A tryptophan on one of the target's strands marked the site, alongside a helix bearing a tyrosine, two phenylalanines and a lysine. The target was an Apple domain-containing protein from Diaporthales, possibly a single domain of it, and the binder was a 78-residue minibinder. All structures were computed, and the effects on binding were estimated from them without any experimental test.

Target sequence: MRSILLLASFSAAALAVTSTEANSATCVTSSASSTDTATWTIDYALVDAPVTGTGYDIEPSFVAAYGFNNTMQLSITHDSNATDYASFKCQFACNGNQGCVAFFGRFVNVNTDEENYECLSFKTLLDESSFTTSTSNMAVGGFNKLCS

Starting binder: MKKRVRPPSQEKIDENFEFENSELPEEIKELVENLRKIMGEILAVLVTPSEDGKSKKIQTKLRDKEGELQLMTAYMDN

Predicted starting complex, target first:
Amino acid sequence: MRSILLLASFSAAALAVTSTEANSATCVTSSASSTDTATWTIDYALVDAPVTGTGYDIEPSFVAAYGFNNTMQLSITHDSNATDYASFKCQFACNGNQGCVAFFGRFVNVNTDEENYECLSFKTLLDESSFTTSTSNMAVGGFNKLCS
Amino acid sequence: MKKRVRPPSQEKIDENFEFENSELPEEIKELVENLRKIMGEILAVLVTPSEDGKSKKIQTKLRDKEGELQLMTAYMDN
């Protein structure tokens, strides 16, 4: 009889221990909607671009230091009405990499027959220093994982 | 305030993957229309209770913008 109450109390007490570490440097706390997708939100927040428009890229040195070695590619172009689709799929690529906390999407080989979308996954959060404006690529955007 | 849905998974399926459609509540209909705008053609939707009973499990068979059949599983809090 006494053991049942102890087990129930122990289960309830576990709730008090889970209040820590939820807001580490591996996620961001802002609940920014990523697009017009009011109820299918990306679990990531858009990172402020260093310039207006698409004329930026991820720093090659940042990719080398913190990038995963598996790039997801989609056969779409910057003229496609599909950047919301691309960003939505890119989050799944990141979620599939253990330790991924950010992703960056871009169009490469822009205005050529080989143009495509690339999704890059990262082991650390993106910020202003992650970007460069010295590029022939076209950014879609960088996204940091939202804390749950 | 709109209820948040987090997509926990997306997986490729084949033509033989089937389930019964659910009759959809109004809030799920809006969710499915928003998904259609992002992903492409919605083929079937099934709504069931989650294992812990605190949410609705929403399974969607769809054809994405690259023509691939996908099963997307997501949860909406009750």
């Amino acid at each position: 009889m006494r053991s049942i109450l102890l087990l129930a109390s122990f289960s309830a007490a576990a709730l008090a221990v889970t209040s820590t570490e939820a807001n580490s440097a591996t996620c961001v706390t802002s609940s920014a909607s990523s697009t017009d997708t009011a109820t299918w939100t990306i679990d990531y927040a858009l990172v402020d671009a260093p310039v207006t428009g698409t004329g930026y890229d991820i720093e090659p040195s940042f990719v080398a230091a913190y990038g995963f070695n598996n790039t997801m590619q989609l056969s779409i172009t910057h003229d496609s009405n599909a950047t919301d689709y691309a960003s939505f799929k890119c989050q799944f690529a990141c979620n599939g990499n253990q330790g991924c906390v950010a992703f960056f999407g871009r169009f490469v080989n822009v205005n050529t027959d080989e143009e495509n979308y690339e999704c890059l996954s990262f082991k650390t959060l993106l910020d202003e220093s992650s970007f460069t404006t010295s590029t022939s690529n076209m950014a879609v955007g960088g996204f940091n994982k939202l804390c749950s | 305030m709109k209820k948040r849905v987090r997509p926990p998974s997306q997986e490729k399926i084949d033509e033989n993957f089937e389930f019964e459609n659910s009759e959809l509540p109004e809030e799920i209909k809006e969710l499915v229309e928003n998904l259609r705008k992002i992903m492409g053609e919605i083929l079937a939707v099934l709504v069931t209770p989650s294992e812990d009973g605190k949410s609705k499990k929403i399974q969607t068979k769809l054809r994405d913008k690259e023509g691939e059949l996908q099963l997307m599983t997501a949860y909406m809090d009750n």

Each candidate carried an edit to the binder and was compared with the reference, meaning the best design up to that point.

The first candidate, p.Ser9Glu, changed a serine in the binder's second strand that had no consistent contact with the target. Predicted affinity decreased. The variant could not be placed with confidence, and the contacts offered no explanation.

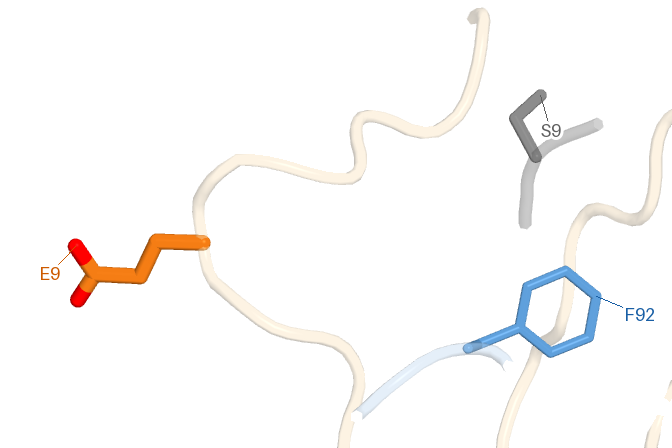
The p.Ser9Glu variant is overlaid on the reference pose near target Phe92, with the old side chain gray, the new one orange and the target's residues blue. Here and below, any dashes link polar atoms that lie close in one sampled model; only those that persist from model to model count as bonds in the text.

In the binder's first helix, p.Ile38Met replaced an isoleucine resting against target Phe88. The modelled interaction stayed about as strong. Methionine kept that contact, suggesting that either hydrophobic side chain could serve, although binder Lys2 left target Ala38 and binder Met72 left target Trp40.

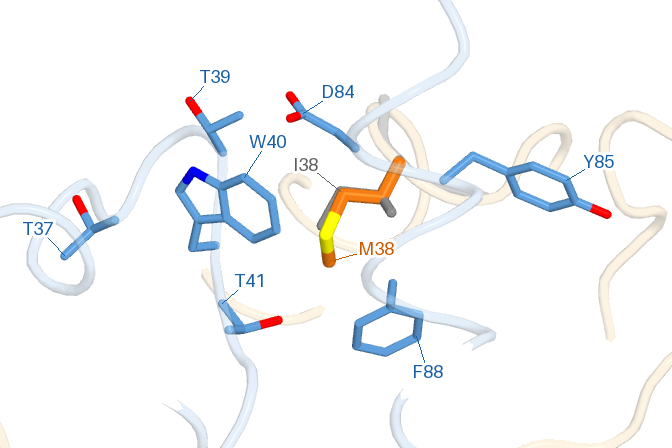
The edit p.Ile38Met is shown with target Thr39, Trp40, Tyr85 and Phe88.

On the same helix, p.Leu31Ile altered a leucine that touched target Thr39 and Trp40 and made a backbone hydrogen bond to the latter. Predicted affinity hardly moved. Isoleucine preserved the packing and the bond with Trp40 but lost Thr39, and binder Lys2 again left target Ala38. Those lost contacts appeared to be dispensable.

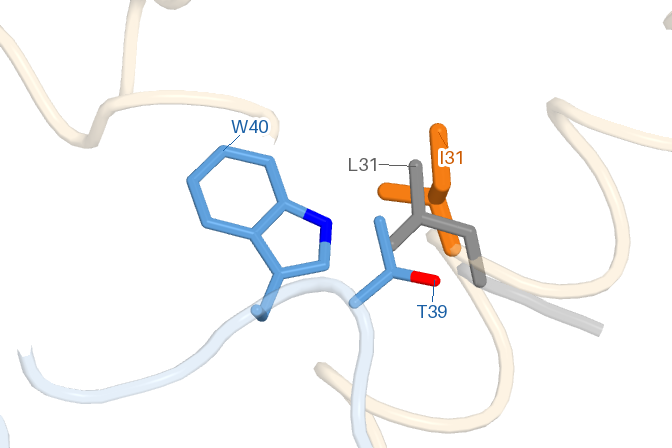
The edit p.Leu31Ile is shown beside target Thr39 and Trp40.

Binder Val5, in the first strand, also lay against target Thr39 and Trp40, and p.Val5Thr exchanged one of its methyl groups for a hydroxyl. The modelled interaction got much weaker, and no reliable pose emerged. Since the two side chains are nearly the same shape, the likely cost was a polar group against the tryptophan's ring.

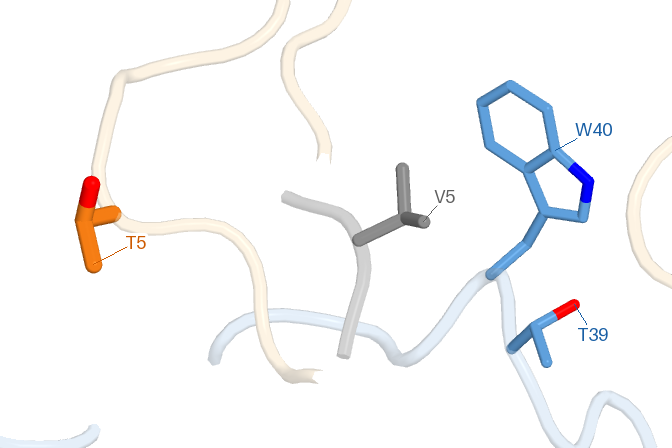
The p.Val5Thr variant is superimposed on the reference pose, with target Thr39 and Trp40.

The edit p.Gln10Ser shortened a second-strand glutamine that touched target Phe92. Predicted affinity fell. The variant's placement was uncertain, but serine was plausibly too small and polar to cover the phenyl ring.

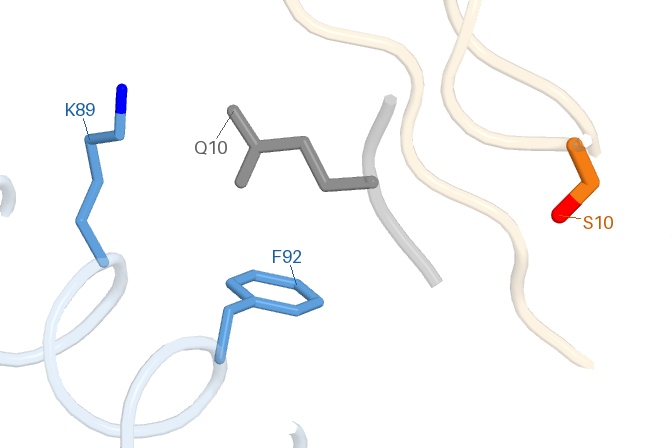
The p.Gln10Ser variant is laid over the reference pose near target Lys89 and Phe92.

With p.Gln10Tyr, the same glutamine next to target Phe92 became an aromatic residue. This made no appreciable difference to predicted affinity. Tyrosine reached target Lys89 as well as Phe92, while binder Lys2 lost target Ala38, so a wider reach was evidently not enough for a gain.

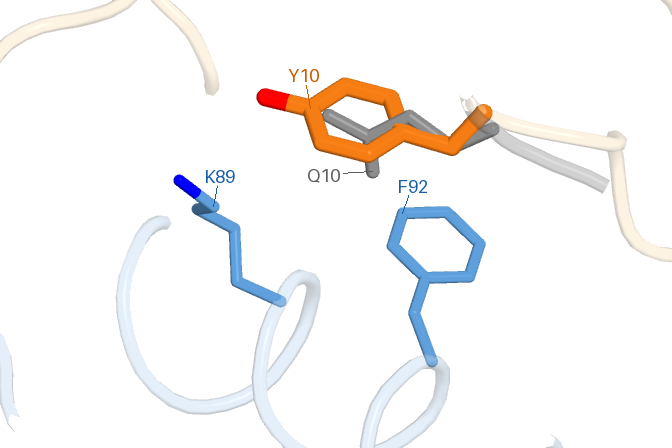
The edit p.Gln10Tyr is shown with target Lys89 and Phe92.

Next came p.Leu35Val, at a binder helix position that spanned target Trp40 and Phe88. The strength of the modelled interaction was essentially unchanged. The shorter valine touched only Trp40, and binder Leu31 lost both its contact with target Thr39 and its backbone hydrogen bond to Trp40. The contacts did not reveal why these losses were tolerated.

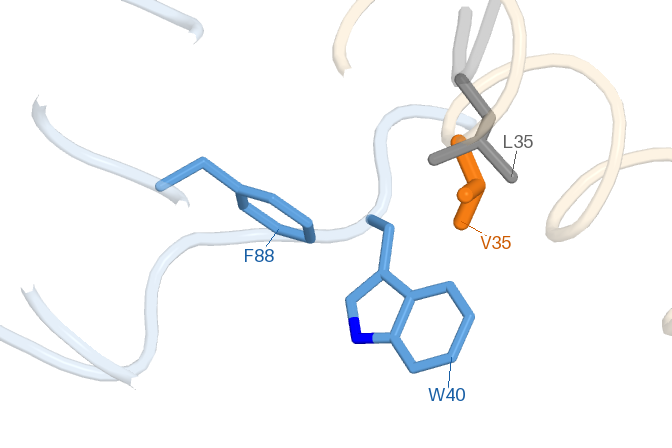
The edit p.Leu35Val is shown with target Trp40 and Phe88.

The candidate p.Gln10Leu put an aliphatic side chain in place of the glutamine on target Phe92. Predicted affinity increased, and this design became the reference. Leucine lay against target Phe92 and Lys89, probably suiting both the ring and the hydrocarbon stem of the lysine. Tyrosine had touched the same residues without benefit, so the difference may have been leucine's shape or its lack of a polar group.

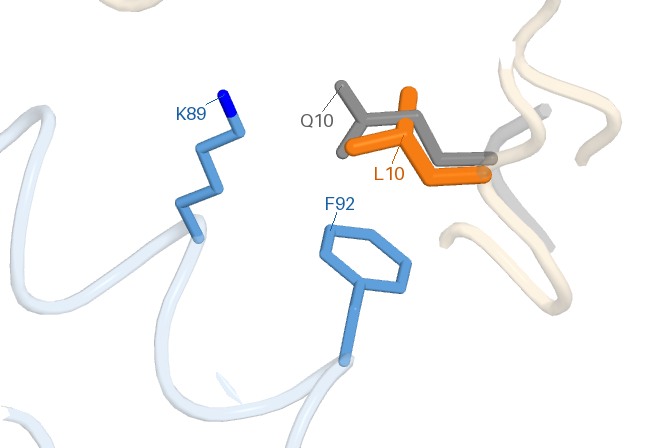
The edit p.Gln10Leu is shown beside target Lys89 and Phe92.

With binder Leu10 in place, p.Leu35Ile moved the branch point of the leucine that touched target Trp40 and Phe88. The modelled interaction weakened. Isoleucine kept only Trp40, and binder Leu31 lost target Thr39 and its bond to Trp40, while binder Pro8 picked up Trp40 and Phe88. Valine had caused the same losses without a penalty, so they alone did not explain the decrease.

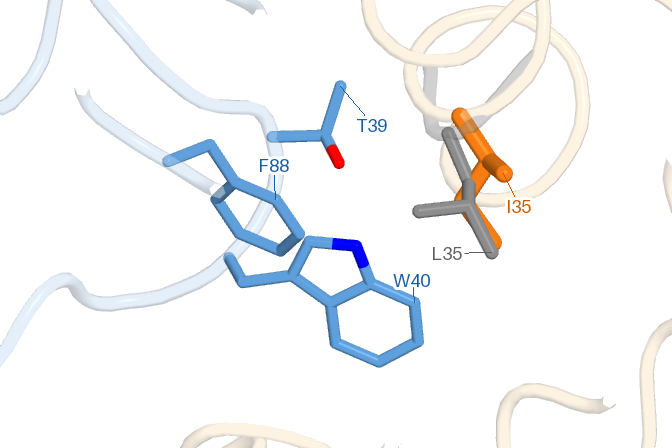
The edit p.Leu35Ile is shown with target Thr39, Trp40 and Phe88.

In a binder loop, p.Lys65Ser trimmed a lysine that lay along target Tyr85. A large decrease in predicted affinity followed, with no dependable pose. Lysine's long carbon chain can cover an aromatic ring as serine cannot, which may have been the cause, though the loss of its charge could also have mattered.

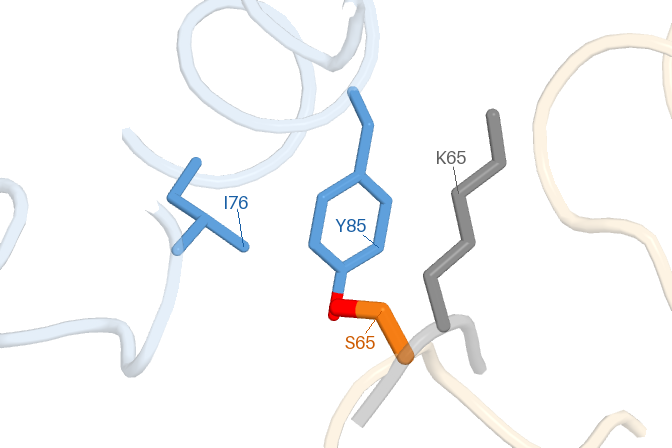
The p.Lys65Ser variant is overlaid on the reference pose near target Ile76 and Tyr85.

The edit p.Leu35Phe introduced a ring where the leucine met target Trp40 and Phe88. The modelled interaction got weaker. Phenylalanine touched only Trp40, and that target residue lost its hydrogen bond with binder Leu31 and its contact with binder Ala74. The bulkier side chain may have disturbed the packing around the tryptophan.

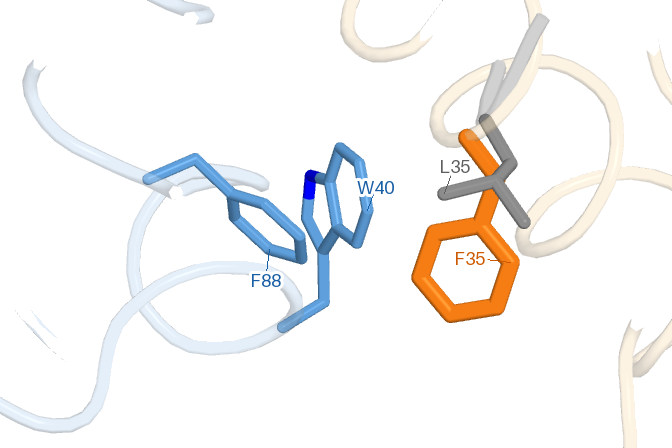
The edit p.Leu35Phe is shown beside target Trp40 and Phe88.

Binder Pro7, a loop residue touching target Trp40, Phe88 and Phe92, was replaced in p.Pro7Phe. Predicted affinity increased greatly, making this the new reference. Phenylalanine packed against target Thr41, Phe88, Gln91 and Phe92 and formed a backbone hydrogen bond with target Asn95. Binder Arg4 gained a hydrogen bond to the backbone of target Cys147, and binder Ile38 reached target Thr41. Meanwhile, binder Leu31 lost target Thr39 and its bond to Trp40, and binder Leu35 left Trp40. The large nonpolar ring probably filled the space by the target's phenylalanines better than proline had, and removing proline may also have freed the backbone.

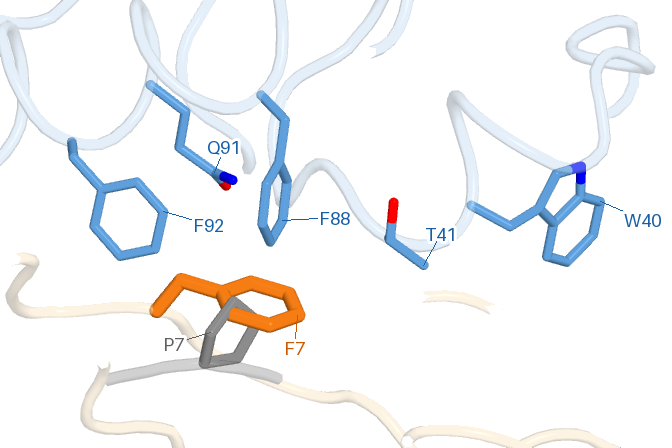
The edit p.Pro7Phe is shown with target Trp40, Thr41, Phe88, Gln91 and Phe92.

On the design carrying Phe7 and Leu10, p.Lys29Glu reversed the charge of a binder helix residue with no lasting target contact. Predicted affinity held steady. Glutamate made no lasting contact either, as expected of a position outside the interface.

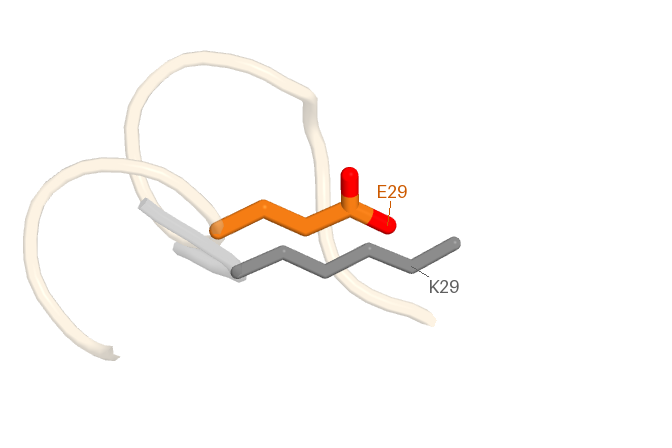
The edit p.Lys29Glu is shown, with no target residue near enough to be drawn.

The candidate p.Phe7His put a smaller, polar ring in place of the one that met target Thr41, Phe88, Gln91 and Phe92 and whose backbone bonded to Asn95. The modelled interaction became weaker. The pose shifted, and histidine had only a backbone hydrogen bond to target Asp43. Binder Arg4 lost its salt bridge to that aspartate and binder Ile38 left target Thr41, although binder Leu35 regained target Trp40. This suggested that the spot called for hydrophobic bulk, and that aromaticity alone was insufficient.

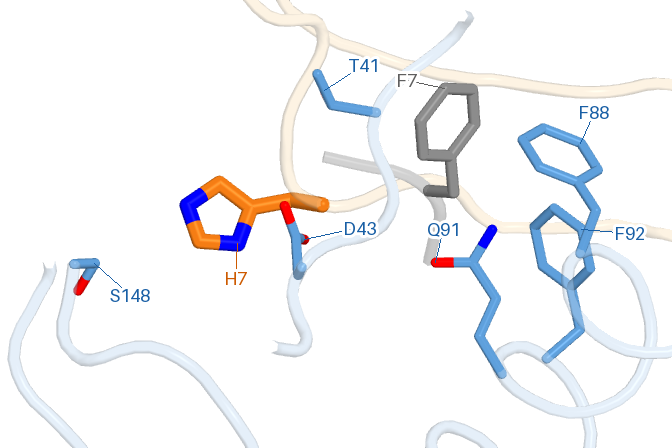
The edit p.Phe7His is shown with target Thr41, Asp43, Phe88, Gln91 and Phe92.

The edit p.Leu35Val was then made on the reference with Phe7 and Leu10, where the leucine touched only target Phe88. Predicted affinity rose, and the edit was carried forward. Valine merely grazed Phe88, while binder Lys2 gained a contact with target Trp40. Because the same edit had been neutral in the starting design, its benefit seemed to depend on the intervening edits. Perhaps a smaller side chain left room for the rearranged interface to settle.

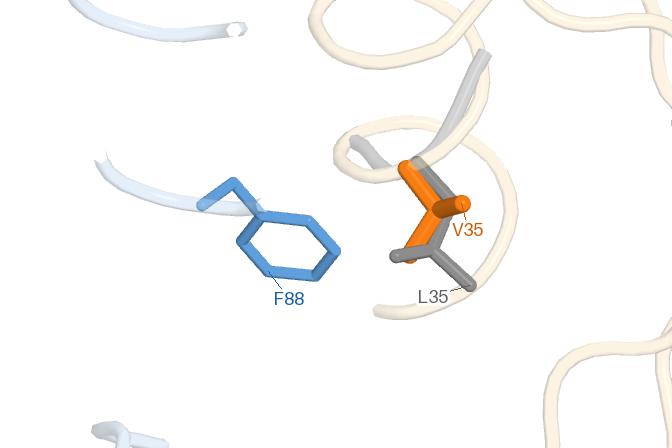
The edit p.Leu35Val is shown next to target Phe88.

With binder Val35 retained, p.Leu31Tyr enlarged the leucine lying against target Trp40. The modelled interaction was about as strong as before. Tyrosine kept the contact, and its ring apparently added nothing that leucine had not supplied.

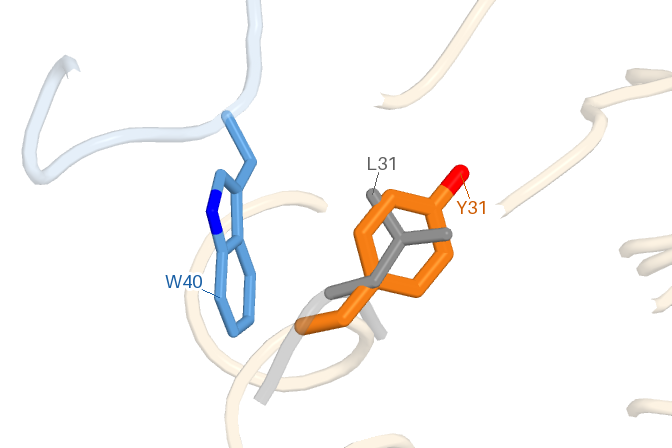
The edit p.Leu31Tyr is shown beside target Trp40.

The best design overall was p.Pro7Phe/p.Gln10Leu/p.Leu35Val, with a confidently modelled interface and much higher predicted affinity than the starting binder.

Final binder: MKKRVRFPSLEKIDENFEFENSELPEEIKELVENVRKIMGEILAVLVTPSEDGKSKKIQTKLRDKEGELQLMTAYMDN

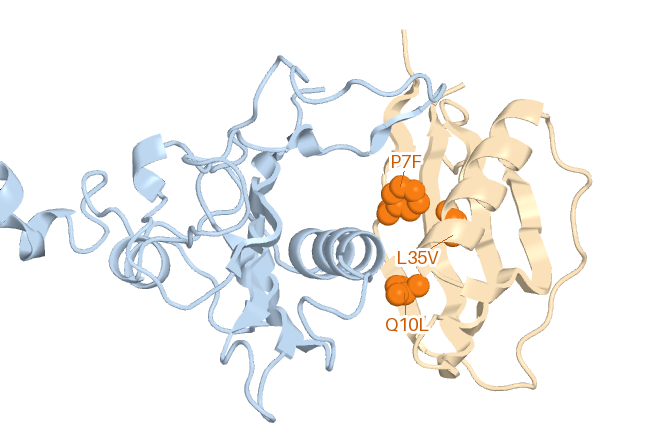
The whole final complex is shown with the target pale blue, the binder pale orange and the side chains that differ from the start as orange spheres.

For this target, the predictions favored nonpolar cover for its aromatic residues. The largest gain came from phenylalanine at binder position 7, which in the final model touched target Trp40, Ile42, Phe88, Gln91 and Phe92. Leucine was preferred at binder position 10, against target Lys89 and Phe92, as were valine at position 5, against Trp40, and the long lysine at position 65, along Tyr85. Position 35 did best with a small valine once Phe7 and Leu10 were present, while positions 31 and 38 tolerated the other largely hydrophobic side chains tried.

Polar contacts completed the modelled interface, though none was probed by a direct edit. Binder Asp64 and Glu66 formed salt bridges with target Lys89, binder Lys2 formed one with target Asp36, and the binder's first strand paired backbone to backbone with target Thr39 and Thr41. The predictions argued against small or polar replacements facing the target's rings (threonine at binder position 5, histidine at 7, serine at 10 or 65), against glutamate at 9, and against isoleucine or phenylalanine at 35.